Designing a minibinder against a dienelactone hydrolase domain-containing protein

The target, a dienelactone hydrolase domain-containing protein from Autobranchia, possibly just one domain of it: MKKFTTMSGEKVTIKSENPKGDLPCIVFDELLAESDKGLVVIQEWWGMNKQIKEEAHDIGKMGNFVTIVPDLYRGKIATDHEEAGHLMSNLDWPGAVKDIRATILHLKSMGCKKVGSLGL

The starting minibinder, 80 residues long: MEEIFKKYPGKHTFIFYGIEPDPEIDKLILYNAQFAMGKISAKEAEEKLKKEAEEYKKAKNVKLKIIKLPNGMILIFSEN

This is the structural model for those sequences.
Amino acid sequence: MKKFTTMSGEKVTIKSENPKGDLPCIVFDELLAESDKGLVVIQEWWGMNKQIKEEAHDIGKMGNFVTIVPDLYRGKIATDHEEAGHLMSNLDWPGAVKDIRATILHLKSMGCKKVGSLGL
Amino acid sequence: MEEIFKKYPGKHTFIFYGIEPDPEIDKLILYNAQFAMGKISAKEAEEKLKKEAEEYKKAKNVKLKIIKLPNGMILIFSEN
């Protein structure tokens, strides 16, 4: 049963118009057969950490969404405020926008009829 | 959506739903991301998102609703 295993999403890598290249993402799609709703869950300044992945998973279950978390820092995760501030200050915001748009398109390609984005 | 509010009380939440991923939504995406990552305050995000949503609505001649909930959540969604 799932409660005896760590529930993890599916890791995917998608094409992005961001010059930094391919975008790592995690997708939570446990209820696709009953849902055509997609939701991009945007990371906090920490990066794509355990907390945001757990939140994306929970939100998908609660709202019957296929959810995706784009890894805007491409593997980097901050563990204190100074590092988080540094990573965010170096972020290419136009590139991040392209990344998020790529995840919206990816959810649509998976069959989601309506897609949105969420910032907590 | 109410279940999300119950799980994450005290957090501001900005949701775009039912929008098309064309370049005209870039500022909506931008301000949502800047809020999520902590670059702009909830009040600043609300002001910017409402402005850009109205401009997108006019530019695309589409129906969008912008609803502010008492808990600070802002919903922007297509009426189609």
């Amino acid at each position: 049963m799932k409660k005896f295993t760590t529930m993890s999403g599916e890791k995917v890598t998608i094409k992005s118009e961001n010059p930094k290249g391919d975008l790592p993402c995690i997708v939570f799609d446990e209820l696709l057969a009953e849902s055509d709703k997609g939701l991009v869950v945007i990371q906090e300044w920490w990066g794509m950490n355990k907390q945001i992945k757990e939140e994306a998973h929970d939100i998908g279950k609660m709202g019957n969404f296929v959810t995706i978390v784009p890894d805007l820092y491409r593997g980097k995760i901050a563990t204190d405020h100074e590092e988080a501030g540094h990573l965010m200050s170096n972020l290419d915001w136009p590139g991040a926008v392209k990344d998020i748009r790529a995840t919206i398109l990816h959810l649509k390609s998976m069959g989601c009829k309506k897609v949105g984005s969420l910032g907590l | 959506m109410e279940e999300i509010f119950k799980k994450y009380p005290g957090k501001h939440t900005f949701i775009f739903y039912g929008i098309e991923p064309d370049p005209e939504i870039d500022k909506l995406i931008l301000y949502n991301a800047q809020f999520a990552m902590g670059k702009i305050s909830a009040k600043e995000a609300e002001e910017k998102l409402k402005k850009e949503a109205e401009e997108y609505k006019k530019a695309k001649n589409v129906k969008l609703k912008i609803i502010k909930l008492p808990n600070g959540m802002i919903l922007i969604f297509s009426e189609n």

The binder's first strand pairs with the target strand around V115 to G119. Its first helix lies against target I59 and M62, and its second covers a largely nonpolar surface around target I42, W93 and V97. All structures and binding effects here are computed predictions, not measurements.

What happens with H12N in a binder loop and N32L in the second helix? Predicted binding is stronger, and this variant becomes the working design. Position 12 only grazes the target either way. Binder N32 hydrogen-bonds to target S117 and G119; leucine gives up those bonds and nestles against I42 and S117 to G119. A nonpolar side chain probably suits this spot better, though neither substitution is tested alone.

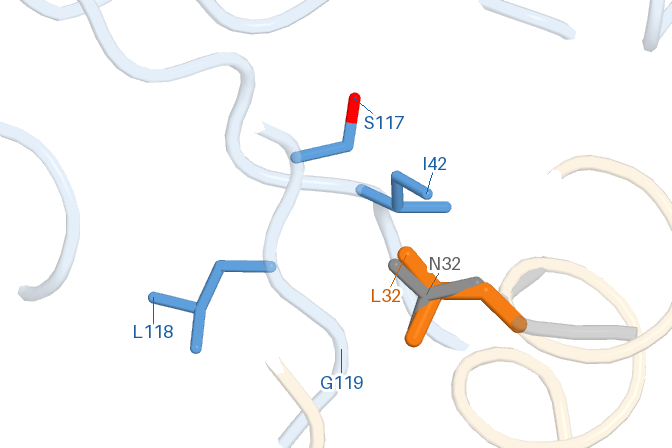
N32L beside target I42 and S117 to G119, with the old side chain gray, the new one orange and target residues blue. Dashes in these pictures mark polar contacts in a single prediction; some don't hold up in repeat predictions, and the text doesn't count them.

What about I25A in the binder's second helix and L69K in its second strand? The calculation strongly favors the pair, and both join the working design. Neither position holds a steady target contact, before or after. Small shifts occur elsewhere, such as binder I4 reaching target L118, but the contacts do not explain so large a gain.

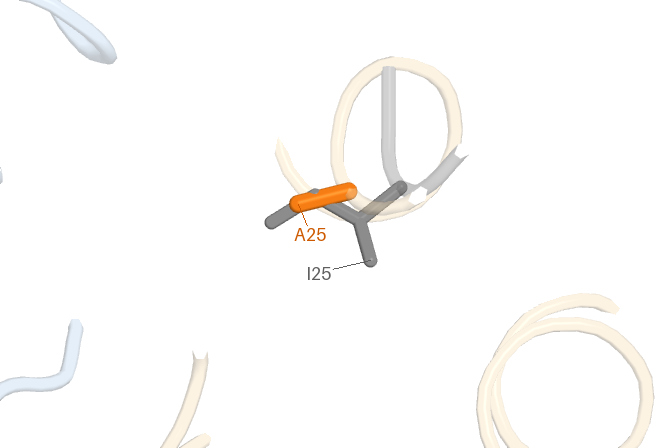
I25A, with no target residue near enough to draw.

How does the binder fare with Y8K in a loop and A36N in the second helix? Predicted binding is weaker, so both are dropped. Binder Y8 rests against target E55, I59 and L120, whereas lysine offers only a salt bridge to E55. Binder N36 keeps alanine's contact with target I42 and adds hydrogen bonds to the target backbone. Losing the ring or burying an amide may cost more than these bonds repay.

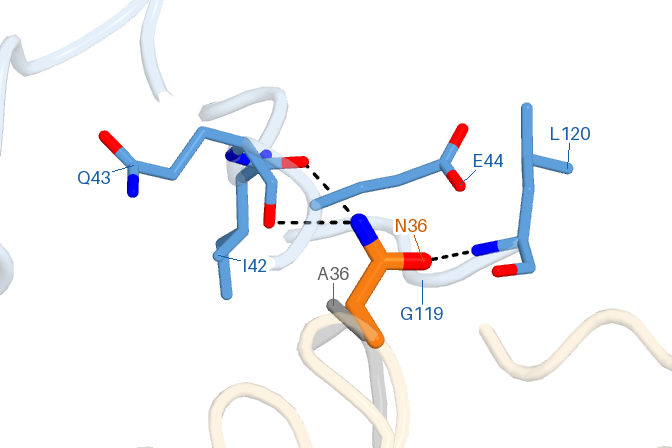
A36N among target I42, Q43, E44, G119 and L120.

Suppose the binder takes K11E in a loop and A33G in the second helix? Predicted binding is about the same, and the working design stands. Binder position 11 loses its salt bridge to target E44, and glycine merely brushes target I42, where alanine sat snugly. Neither contact seems essential.

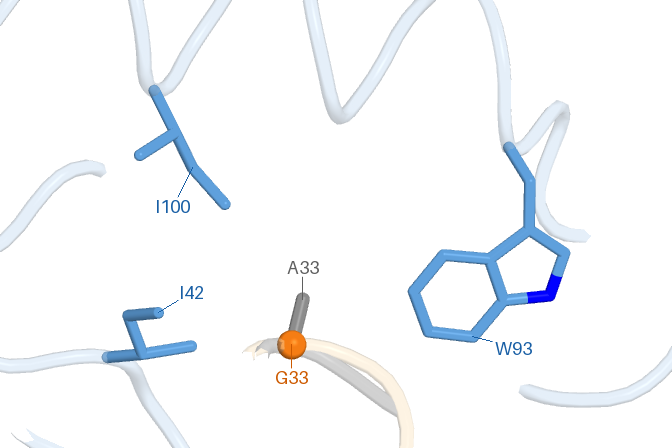
A33G near target I42, W93 and I100.

What do Y17F in the binder's first strand and L32V in its second helix do? The calculation has no clear preference, and neither is kept. Phenylalanine preserves tyrosine's contacts with target K37, F65, K114 and V115. Valine loses target S117 and G119 but retains I42 and L118, suggesting that these nonpolar partners matter most for position 32.

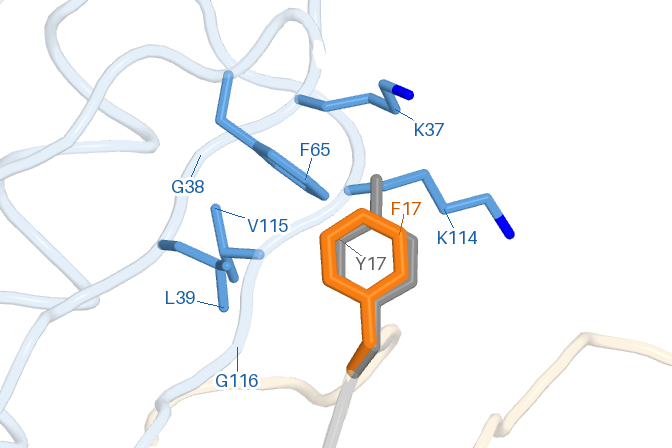
Y17F with target K37, F65, K114 and V115.

And P9K in a binder loop, with T13I in the first strand? Predicted binding hardly moves, so the working design stays. Position 9 has no lasting target contact in either form. Isoleucine keeps threonine's contact with target L118 but loses L120, apparently at little cost.

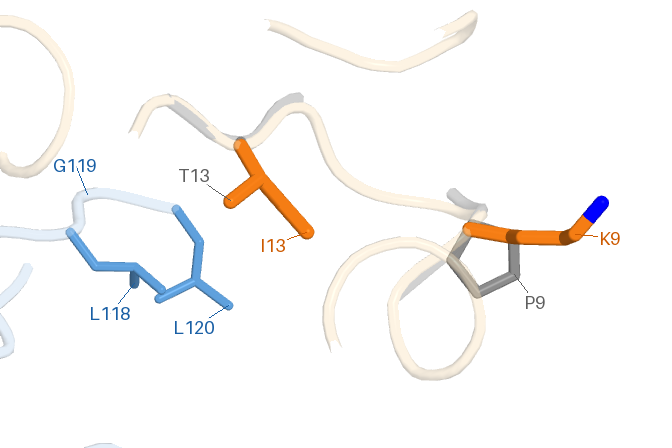
T13I and P9K, with target L118, G119 and L120.

What if Y17F comes with E20D, in the binder loop after the first strand? The variant is neither favored nor disfavored by the calculation, and is set aside. The ring stays on target F65 and V115, trading K37 and K114 for L39 and G116. The shorter aspartate loses glutamate's salt bridge to target K108, hinting that this bridge contributes little.

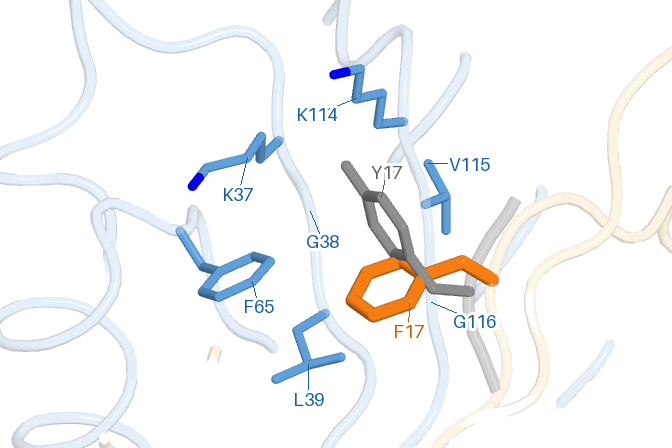
Y17F near target K37, L39, F65 and K114 to G116.

Where do T13M in the binder's first strand and D26V in its second helix lead? Predicted binding is far weaker, and the variant is discarded. Methionine keeps target L120 but loses L118. Binder D26 touches target V97 and forms a salt bridge with R101; valine meets W93 instead, and the whole binder shifts. The aspartate may anchor the helix, but methionine could share the blame.

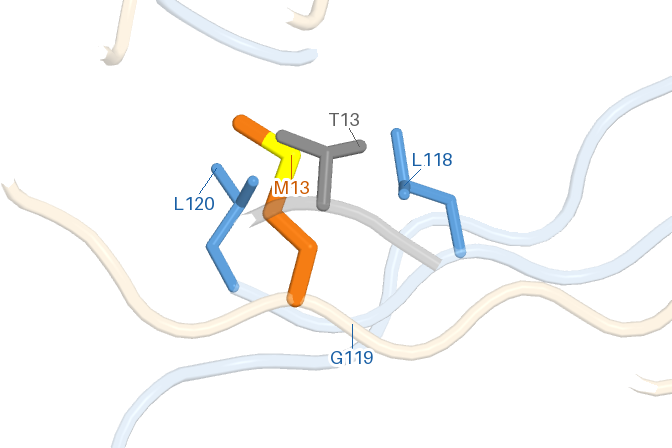
T13M beside target L118, G119 and L120.

How about two binder loop substitutions, E20D and P70E? Predicted binding is essentially unchanged, and neither carries forward. This time aspartate preserves the salt bridge to target K108, so the outcome is similar with or without it. Position 70 has no steady partner as proline or glutamate.

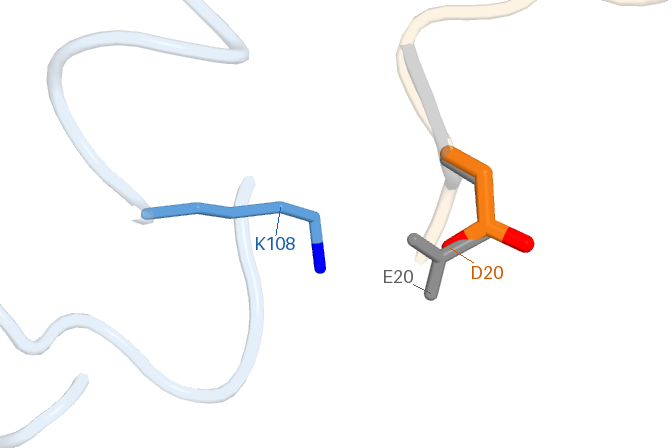
E20D with target K108.

What follows from A33F in the binder's second helix and K39Y in the loop beyond? The calculation rates the variant about level, leaving the working design in place. Phenylalanine extends alanine's contact with target I42 to L72, L91, W93, A96 and I100, while tyrosine, like lysine, lies against M88 and W93. Binder M37 loses target Q43 and L91, which may offset the added packing.

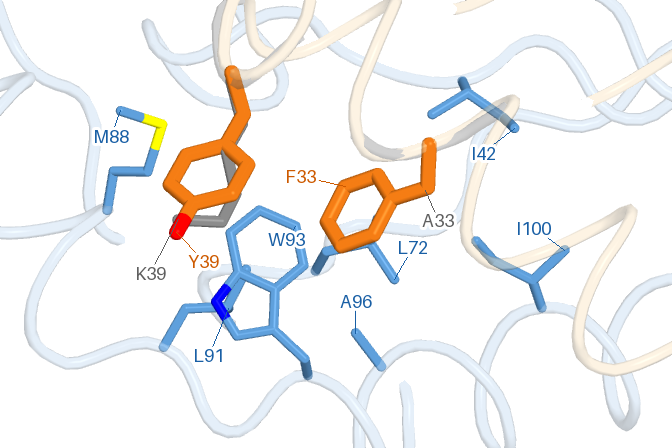
A33F and K39Y among target I42, L72, M88, L91, W93, A96 and I100.

What of F16S in the binder's first strand and G18D just after it? Predicted binding stays much the same, and neither is adopted. Serine loses the ring's packing against target G116 and S117, while aspartate adds contact with target K114. Both positions keep their backbone hydrogen bonds, to target S117 and V115 respectively, which probably explains the tolerance.

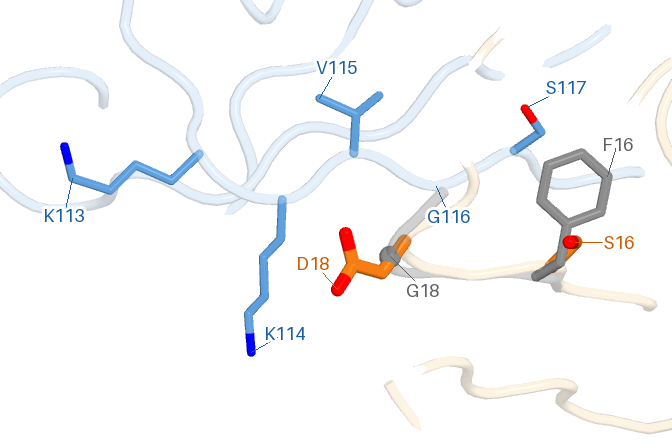
G18D and F16S along target K113 to S117.

How do L30I and M37F, both in the binder's second helix, compare? They make no clear difference to predicted binding and are left behind. Isoleucine covers target W93 and V97 as leucine does. Phenylalanine occupies methionine's pocket around target W45, Y73 and W93 and adds L72, so these nonpolar exchanges appear roughly equivalent.

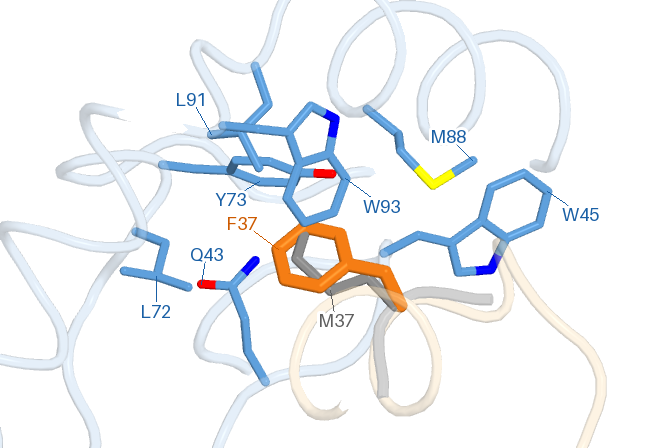
M37F among target W45, L72, Y73, M88, L91 and W93.

What comes of E3K in the binder's first helix, with E20A in the loop? The calculation is largely indifferent, and the working design holds. Either charge at position 3 leans on target M62, presumably through the side chain's carbons. Alanine cannot form a salt bridge with target K108, again suggesting that the bridge is dispensable.

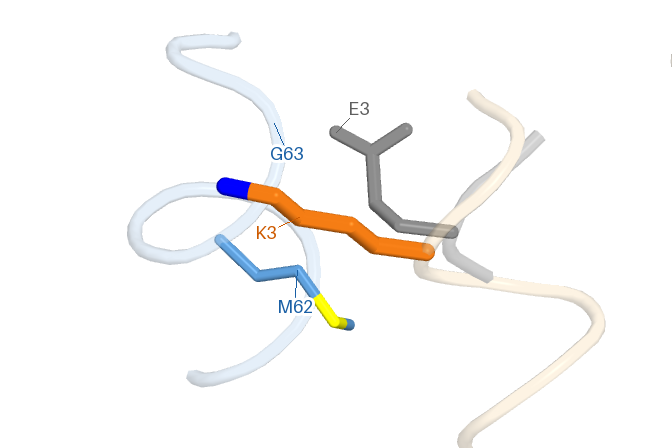
E3K beside target M62 and G63.

Suppose the binder takes F14E in the first strand and A36W in the second helix? The variant is strongly disfavored by the calculation and is dropped. Binder F14 makes a backbone hydrogen bond with target G119, whereas glutamate only skims that strand. Tryptophan reaches beyond target I42 to L118 through L120, and itself hydrogen-bonds to the G119 backbone. Its bulk may displace the binder's strand, or glutamate may pair poorly there; the effects cannot be separated.

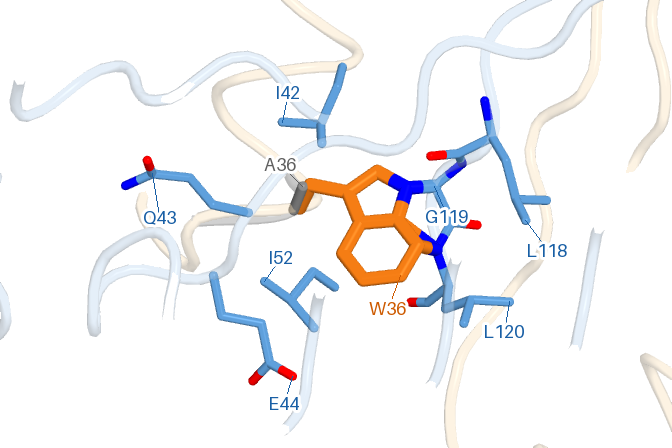
A36W among target I42 to E44, I52 and L118 to L120.

And E20D in the binder loop, with M37V in the second helix? Predicted binding is comparable, and neither is retained. Aspartate keeps the bridge to target K108. Valine loses methionine's reach to target Q43, E44 and Y73, but holds W45, M88, L91 and W93 and gains a backbone hydrogen bond to W45, which may compensate.

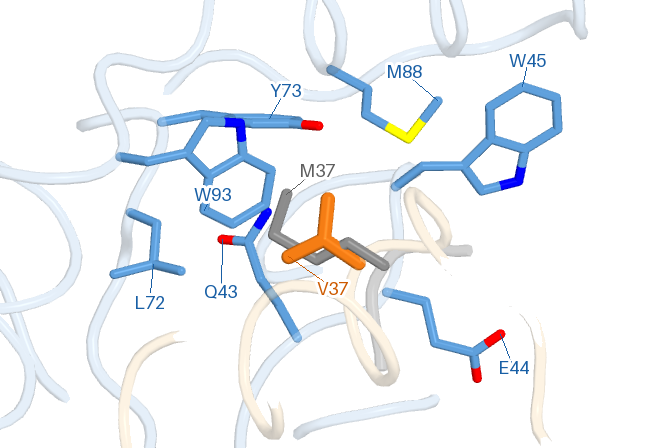
M37V near target Q43 to W45, Y73, M88 and W93.

What happens with T13L and F16L, both in the binder's first strand? The calculation finds little difference, and the working design remains. Binder L13 keeps target L120 but loses L118. Binder L16 gives up the ring's packing yet retains its backbone bond to target S117, as serine does, so the backbone seems to matter most there.

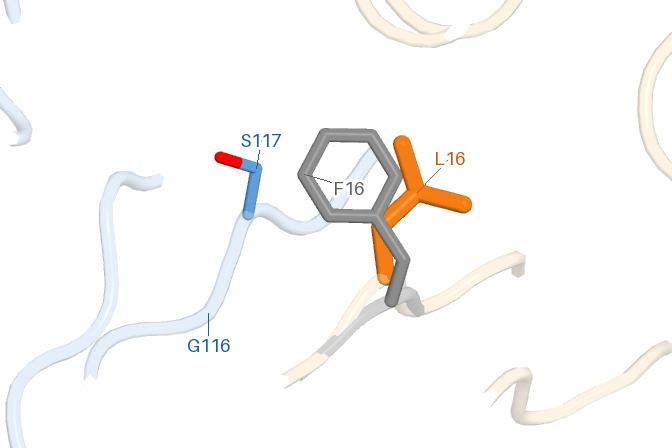
F16L beside target G116 and S117.

The best design overall carries H12N, I25A, N32L and L69K, with a confidently modelled interface and far stronger predicted binding than the start: MEEIFKKYPGKNTFIFYGIEPDPEADKLILYLAQFAMGKISAKEAEEKLKKEAEEYKKAKNVKLKIIKKPNGMILIFSEN

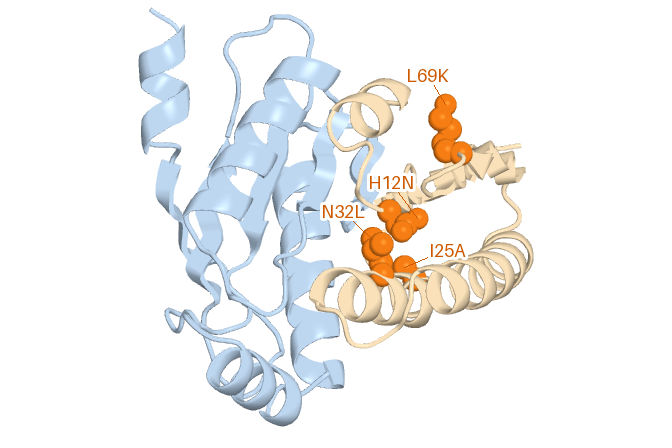
The final complex, with the target pale blue, the binder pale orange and side chains that differ from the start as orange spheres.

What, then, does this target want? The predictions favor a binder strand whose backbone, at positions 14, 16 and 18, pairs with target G119, S117 and V115. Beside it they favor a helix with a nonpolar face: leucine or valine at 32 against target I42 and L118, leucine or isoleucine at 30 against W93 and V97, and a hydrophobic residue at 37 near W45. Binder A25 and K69 are favored together, for reasons the contacts leave open.

The predictions also favor keeping binder Y8 against target I59, binder D26 opposite target R101, phenylalanine at 14 and a small residue at 36, although each inference rests on paired substitutions. The combinations to avoid are Y8K with A36N and, especially, T13M with D26V and F14E with A36W. The salt bridges from binder positions 11 and 20 appear optional, and added contacts alone do not assure stronger predicted binding.